Biochemist: The target is a TusA family sulfurtransferase from Sulfolobaceae, and the binder is a nanobody.

Target: MSSEPLKTREPDDTLDVIGESCPVPEMMAGKKLRKMKAGQVLEVLTDHQPAVDVTLPSLCKNLGYPYAVFKDGDVYKFRILKVG

Starting design: QVQLVESGGGLVQAGGSLRLSCAASGSTSDIKVMGWYRQAPGKQRELVAAIFIGGFTVYADSVKGRFTISRGNAKNTVYLQMNSLSVEDTAVYYCAAGTSLEVEKAYRPGGWNYWGQGTQVTVSS

The predicted pose of the binder on its target:
Amino acid sequence: MSSEPLKTREPDDTLDVIGESCPVPEMMAGKKLRKMKAGQVLEVLTDHQPAVDVTLPSLCKNLGYPYAVFKDGDVYKFRILKVG
Amino acid sequence: QVQLVESGGGLVQAGGSLRLSCAASGSTSDIKVMGWYRQAPGKQRELVAAIFIGGFTVYADSVKGRFTISRGNAKNTVYLQMNSLSVEDTAVYYCAAGTSLEVEKAYRPGGWNYWGQGTQVTVSS
């Protein structure tokens, strides 16, 4: 069983930060999320492992936003659900 | 540490309803998700429903439209309203709590940090 709703749901916005290192992925994700509405999904595209393992999860934990991550080739798709 | 206590299980006729409750106590500030798993005899423990802080919910396909997970006012209590029960819903139902906001972890038993002792739900035909 998988996280089908978040993993299969089309994102409402996409942030392409492939090639960027910390703090760019999490800083720009935070900026996008502030402009989004509750219930919307942001997809962050990154190839930077520390963003996937540490800083994006930490951003989500600080904001209280559920997330899912999966890999497509050399790129991670990090999806964040903005809640409340 | 966190302790989870389930209640509300029992015997019910097919087509009937039950409401399960789970109360969490102890060091609950790090809990980000609570939910329900079930295990029928001879089967693996499977996710039924989960609710994240902020109200995001996930459900197993087999219970969508029939079961509803909700959070109590105190946020340390979750409920599972089970409607239109059938014999296939017979199982031990376990409350679980986790500390991660990663949605995929909810689908794996190993993604959860705390478990209740379980409550039996038996649906008779």
């Amino acid at each position: 069983m998988s996280s089908e709703p978040l993993k299969t749901r089309e994102p409402d916005d996409t942030l392409d930060v492939i090639g960027e290192s910390c703090p760019v992925p999490e800083m720009m994700a935070g900026k996008k999320l502030r402009k989004m509405k509750a219930g919307q999904v942001l997809e962050v595209l990154t190839d930077h492992q520390p963003a996937v393992d540490v800083t994006l999860p930490s951003l989500c934990k600080n904001l209280g936003y559920p997330y899912a991550v999966f890999k497509d080739g050399d790129v991670y798709k990090f999806r964040i659900l903005k809640v409340g | 540490q966190v302790q989870l206590v389930e209640s509300g299980g029992g015997l019910v006729q097919a087509g009937g309803s039950l409401r399960l409750s789970c109360a969490a106590s102890g060091s609950t500030s790090d809990i980000k998700v609570m939910g329900w798993y079930r295990q029928a005899p001879g089967k693996q423990r499977e996710l039924v429903a989960a609710i994240f802080i902020g109200g995001f919910t996930v459900y197993a396909d087999s219970v969508k439209g029939r079961f509803t997970i909700s959070r109590g006012n105190a946020k340390n209590t979750v409920y599972l309203q089970m409607n239109s029960l059938s014999v296939e819903d017979t199982a031990v139902y376990y409350c679980a709590a986790g500390t991660s906001l990663e949605v995929e972890k909810a689908y794996r038993p190993g993604g959860w940090n705390y478990w209740g002792q379980g409550t039996q739900v038996t649906v008779s035909s």

With each chain numbered sequentially, rather than by an antibody scheme, how does the nanobody sit?

Structural biologist: Its CDR3 lies along a target strand, where binder L101 and V103 form backbone-to-backbone hydrogen bonds with target Y67. From CDR2, F52 and F56 rest on the neighbouring target residue P66, and F56 also reaches target L81. In CDR1, K32 meets K61 on a target helix. All structures and effects we discuss are computed predictions, with no binding measurements behind them.

Biochemist: The first mutation is L101G. That CDR3 leucine touches target K61 and the stretch from G64 to Y67. What happens without its side chain?

Structural biologist: The modelled interaction gets much weaker, and the nanobody has no reliable placement. Glycine probably both removes packing and loosens the backbone that pairs with the target strand. The starting design remains our reference, meaning the best so far, on which each new design is built.

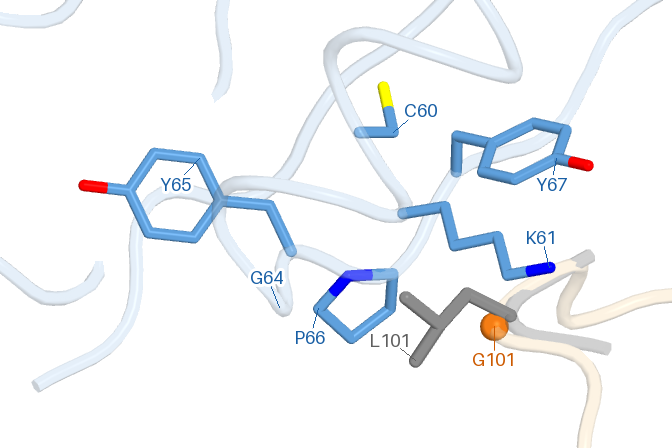
Binder mutation L101G beside target K61 and G64 to Y67, with the old side chain gray, the new residue orange and target residues blue. Dashes in these pictures mark polar contacts in a single prediction; the discussion ignores those that don't recur across predictions.

Biochemist: What about L101I, which offers the same patch a side chain of equal size?

Structural biologist: It is predicted to be severely damaging, again leaving the pose uncertain. Isoleucine branches at the beta carbon, right beside the backbone, and may crowd the pairing with target Y67.

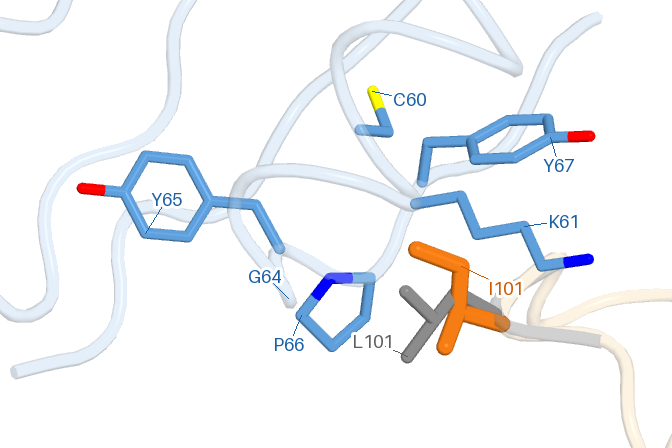
Binder mutation L101I with target C60, K61 and G64 to Y67.

Biochemist: Next is I53L+Y107E. I53 in CDR2 grazes target G64 and V83, while Y107 in CDR3 just brushes target P5.

Structural biologist: The modelled interaction gets weaker. L53 keeps the same faint contacts, but E107 finds no steady partner, although binder T57 gains a backbone hydrogen bond to target S3. Losing the ring beside the target's N-terminal tail may be the cost, but this design cannot separate the mutations.

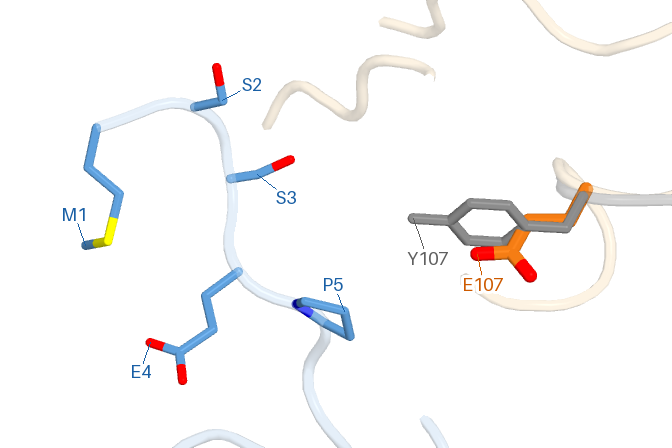
Binder mutation Y107E with target M1 to P5.

Biochemist: And L101I+E102Y? Alongside that leucine, it replaces the CDR3 glutamate lying against target Y67.

Structural biologist: The pair is predicted to be very damaging, and no dependable pose emerges. L101I did that alone, so we learn only that tyrosine at 102 fails to rescue it.

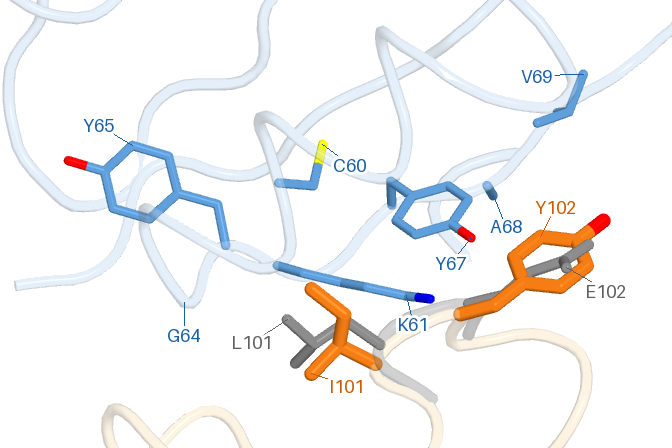
Binder mutations L101I+E102Y with target K61, Y65 and Y67 to V69.

Biochemist: How about E102M+V103I? Binder E102 lies on target Y67, and V103 touches target P66 while pairing with the Y67 backbone.

Structural biologist: The modelled interaction gets stronger, and this becomes the reference. M102 stays on target Y67, while I103 keeps the backbone bond and contacts target E4, L6, P66 and Y67. Binder F56 and V58 also pick up target P5, though binder E104 now sits near the like charge of target E4. Broader nonpolar packing between strand and tail probably helps, but neither mutation can take sole credit.

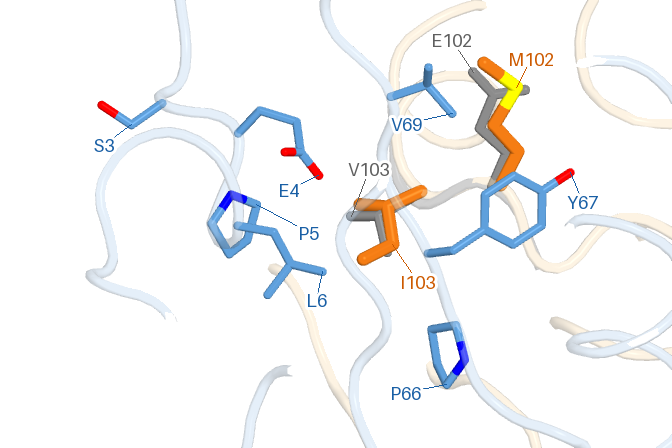
Binder mutations E102M+V103I with target S3 to L6, P66, Y67 and V69.

Biochemist: Then M102Y+I103W puts aromatics at both positions, replacing the methionine on target Y67 and the isoleucine between strand and tail.

Structural biologist: That is predicted to be highly damaging, with no trustworthy arrangement of the chains. Tryptophan may be too large for the space at 103, although the tyrosine could contribute.

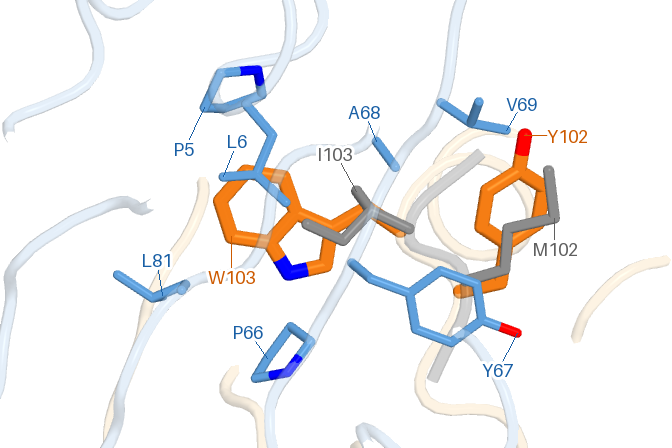
Binder mutations M102Y+I103W with target P5, L6, P66 to V69 and L81.

Biochemist: What of L101I+M102I? Both old residues touch target Y67, and the leucine extends to target K61.

Structural biologist: The modelled interaction gets far weaker. The nanobody adopts a different pose, with I101 on target V52 and V69, and I102 on target V69 and Y76. Position 101 loses its backbone bond, consistent with beta branching being unwelcome there.

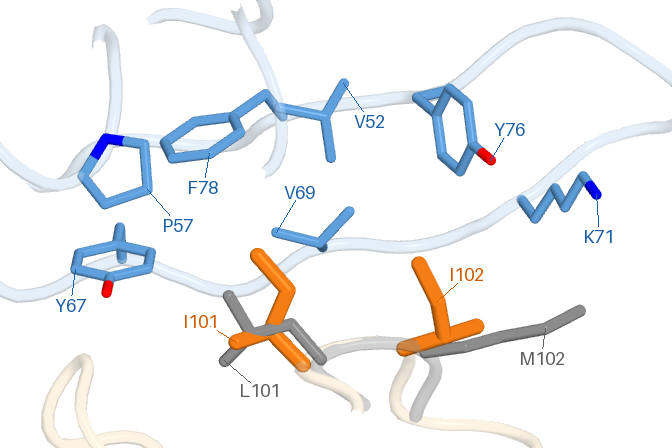
Binder mutations L101I+M102I, with the old binder laid onto the new pose, near target V52, Y67, V69 and Y76.

Biochemist: L101A+M102S shrinks those same two side chains beside target Y67. How does it compare?

Structural biologist: It is predicted to be damaging. A101 keeps the backbone bond and touches target C60 and Y67, S102 still meets Y67, and binder K32 gains a hydrogen bond to the backbone of target K61. The pairing survives, so the likely cost is the leucine's lost packing on target K61 and G64 to P66, perhaps along with the methionine's bulk.

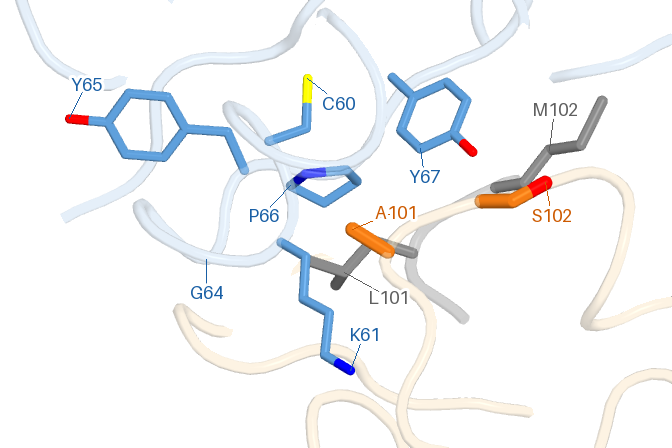
Binder mutations L101A+M102S with target C60, K61 and G64 to Y67.

Biochemist: In the reference, binder Y107 rests on target S2 and P5 and hydrogen-bonds to the backbone of S3. What does Y107R do?

Structural biologist: It makes the modelled interaction weaker. R107 touches target E4 instead, and binder V58 loses target P5. A positive charge near that glutamate apparently cannot replace the tyrosine's ring and hydrogen bond.

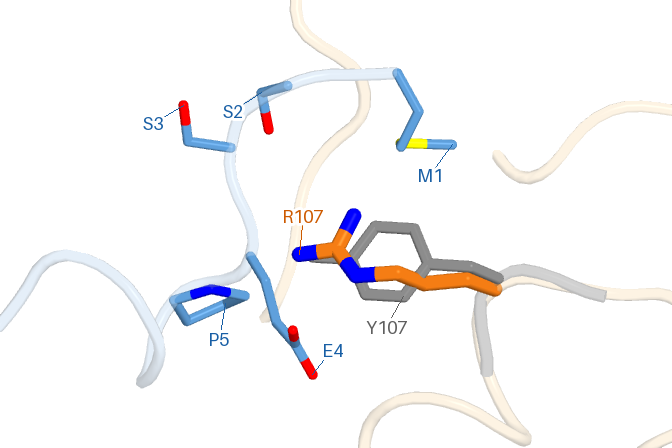
Binder mutation Y107R with target M1 to P5.

Biochemist: Over in CDR2, G54 only skims target V83. What about giving it a side chain with G54V?

Structural biologist: The modelled interaction gets much weaker. V54 does reach target P66 and V83, but binder F52 loses P66, and binder K32 and L101 both lose target K61. The added bulk seems to push established contacts apart.

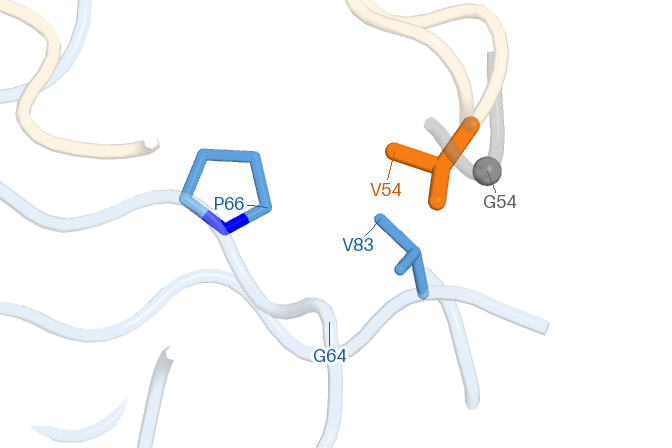
Binder mutation G54V with target G64, P66 and V83.

Biochemist: Its neighbour I53 now sits against target G64. Does I53V matter?

Structural biologist: It is predicted to be tolerated, with essentially no change, so the reference keeps I53. Valine still touches target G64, suggesting that the extra carbon of isoleucine contributes little.

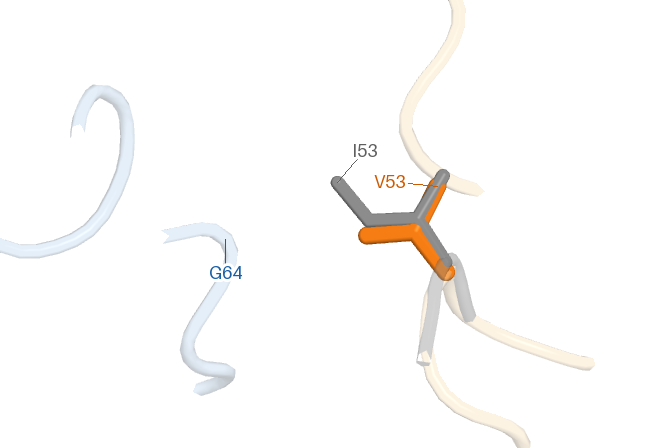
Binder mutation I53V with target G64.

Biochemist: L101F puts a ring where the leucine meets target K61 and G64 to Y67. How does that fare?

Structural biologist: The modelled interaction gets weaker. F101 retains the leucine's partners and backbone bond, but binder K32 comes away from target K61. The rigid ring may fit less comfortably, though the contacts explain this only partly.

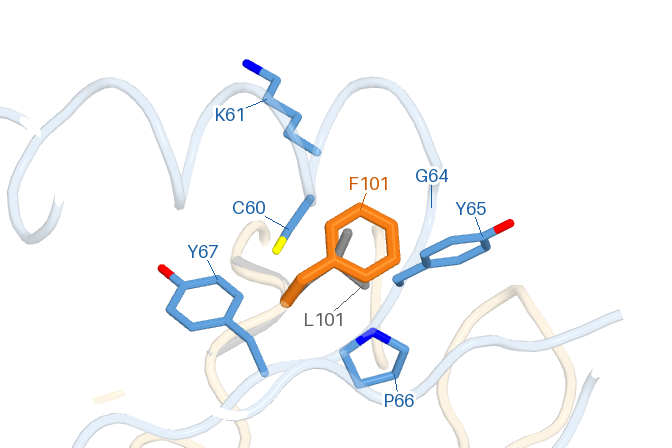
Binder mutation L101F with target C60, K61 and G64 to Y67.

Biochemist: And F52L, at the CDR2 phenylalanine resting on target P66?

Structural biologist: That mutation is predicted to be severely damaging. L52 still touches the proline, but binder L101 no longer does. Aromatic faces stack well against proline rings, so F52 may seat this target loop for CDR3 as well.

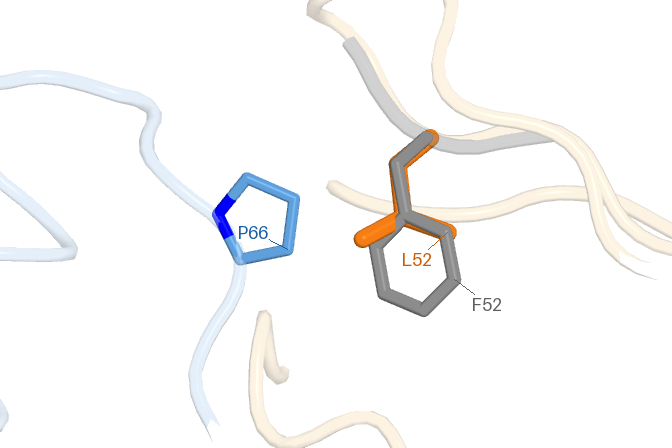
Binder mutation F52L with target P66.

Biochemist: Now I103W comes alone. The isoleucine contacts target E4, L6, P66 and Y67.

Structural biologist: The modelled interaction gets far weaker, and the nanobody cannot be placed with confidence. Tryptophan therefore does this without any mutation at 102, probably by overfilling the space between tail and strand.

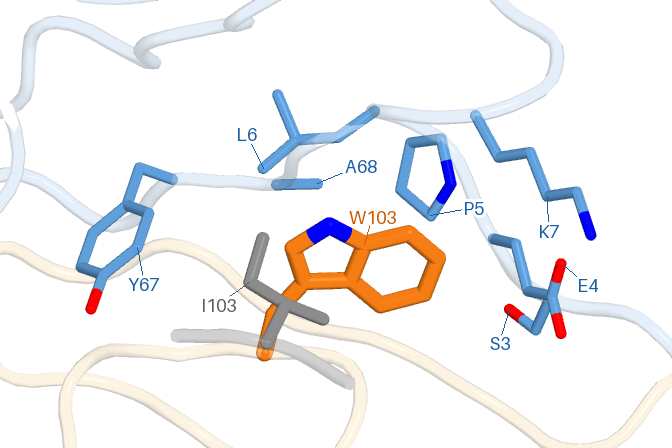
Binder mutation I103W with target S3 to K7, Y67 and A68.

Biochemist: What about L101M, again replacing the leucine that spans target K61 and G64 to Y67?

Structural biologist: It is predicted to be advantageous and is carried into the new reference. M101 keeps those contacts and the backbone bond while adding target C60, and binder D30 gains a salt bridge with target K61. A flexible, unbranched chain can plausibly reach further toward the helix without crowding the strand.

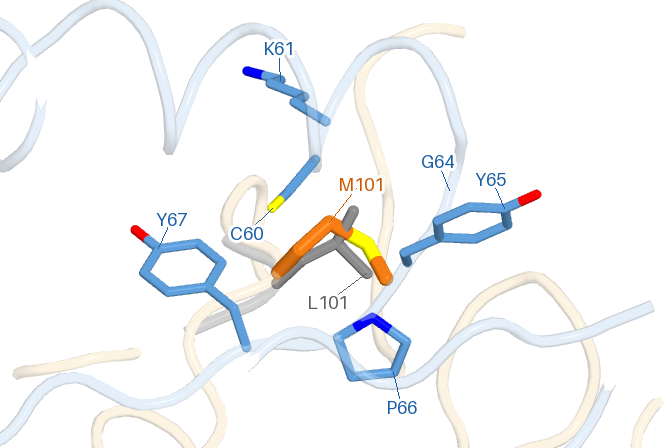
Binder mutation L101M with target C60, K61 and G64 to Y67.

Biochemist: In this reference, binder Y107 leans on target S3 and hydrogen-bonds to its backbone. What follows from Y107L?

Structural biologist: A much weaker modelled interaction, with no well-defined pose. Leucine has neither the flat ring nor the hydroxyl, so hydrophobicity alone seems insufficient beside the target's tail.

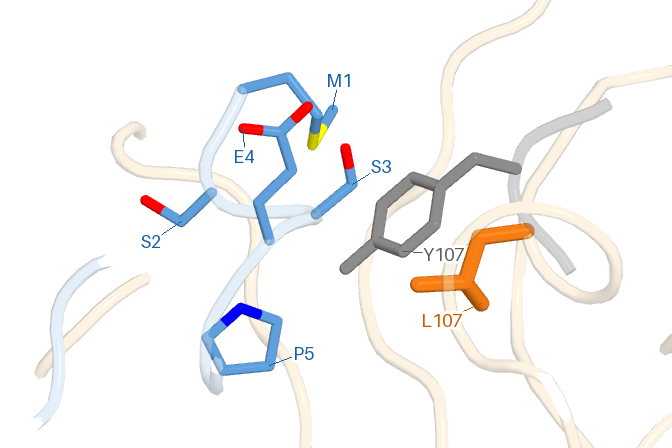
Binder mutation Y107L with target M1 to P5.

Biochemist: And E104Q? That CDR3 glutamate makes only glancing contact with target E4.

Structural biologist: The modelled interaction gets stronger, so the mutation is kept. Q104 lies against target A68 and hydrogen-bonds to the backbone of target V69. Binder M102 also gains V69, and binder framework residue D61 meets target S2. The amide probably relieves repulsion from target E4 while supplying a hydrogen-bond donor that glutamate lacks.

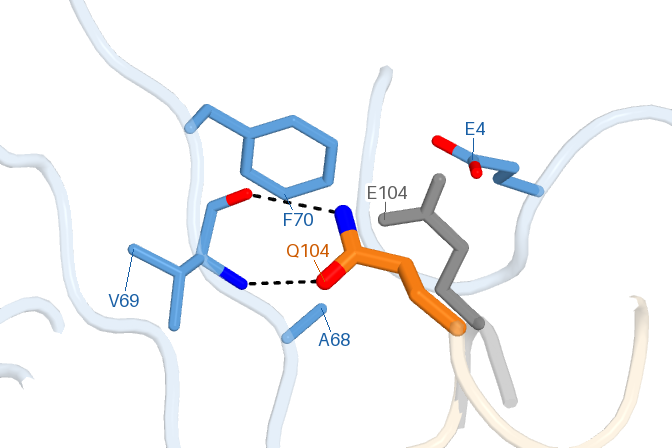
Binder mutation E104Q with target E4, A68, V69 and F70.

Biochemist: Which design is best overall?

Structural biologist: The one carrying L101M+E102M+V103I+E104Q. Its modelled interaction is much stronger than the starting design's, and its interface is confidently predicted.

Final design: QVQLVESGGGLVQAGGSLRLSCAASGSTSDIKVMGWYRQAPGKQRELVAAIFIGGFTVYADSVKGRFTISRGNAKNTVYLQMNSLSVEDTAVYYCAAGTSMMIQKAYRPGGWNYWGQGTQVTVSS

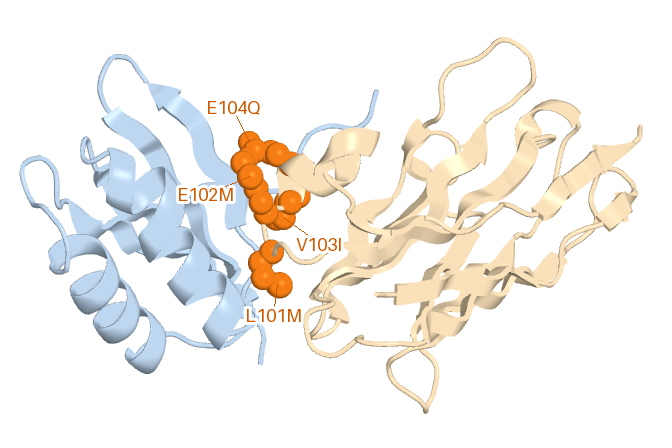
The whole final complex, with the target pale blue, the binder pale orange and side chains that differ from the start as orange spheres.

Biochemist: So what does this target want from a binder?

Structural biologist: The predictions favor a CDR3 that pairs with the backbone of target Y67 through positions 101 and 103. At 101 they favor a long, flexible, nonpolar side chain, with methionine ahead of leucine. Methionine at 102 and isoleucine at 103 are favored as a pair, and a neutral amide at 104 extends the contact to target V69. Around that core, they favor keeping the binder's aromatic F52 on target P66, its glycine at 54, and its Y107 beside the target's tail, while position 53 tolerates valine.

The binder choices they disfavor are glycine, isoleucine or phenylalanine at 101, tryptophan at 103, a negative charge at 104, valine's bulk at 54, and loss of the aromatic ring at 52 or 107.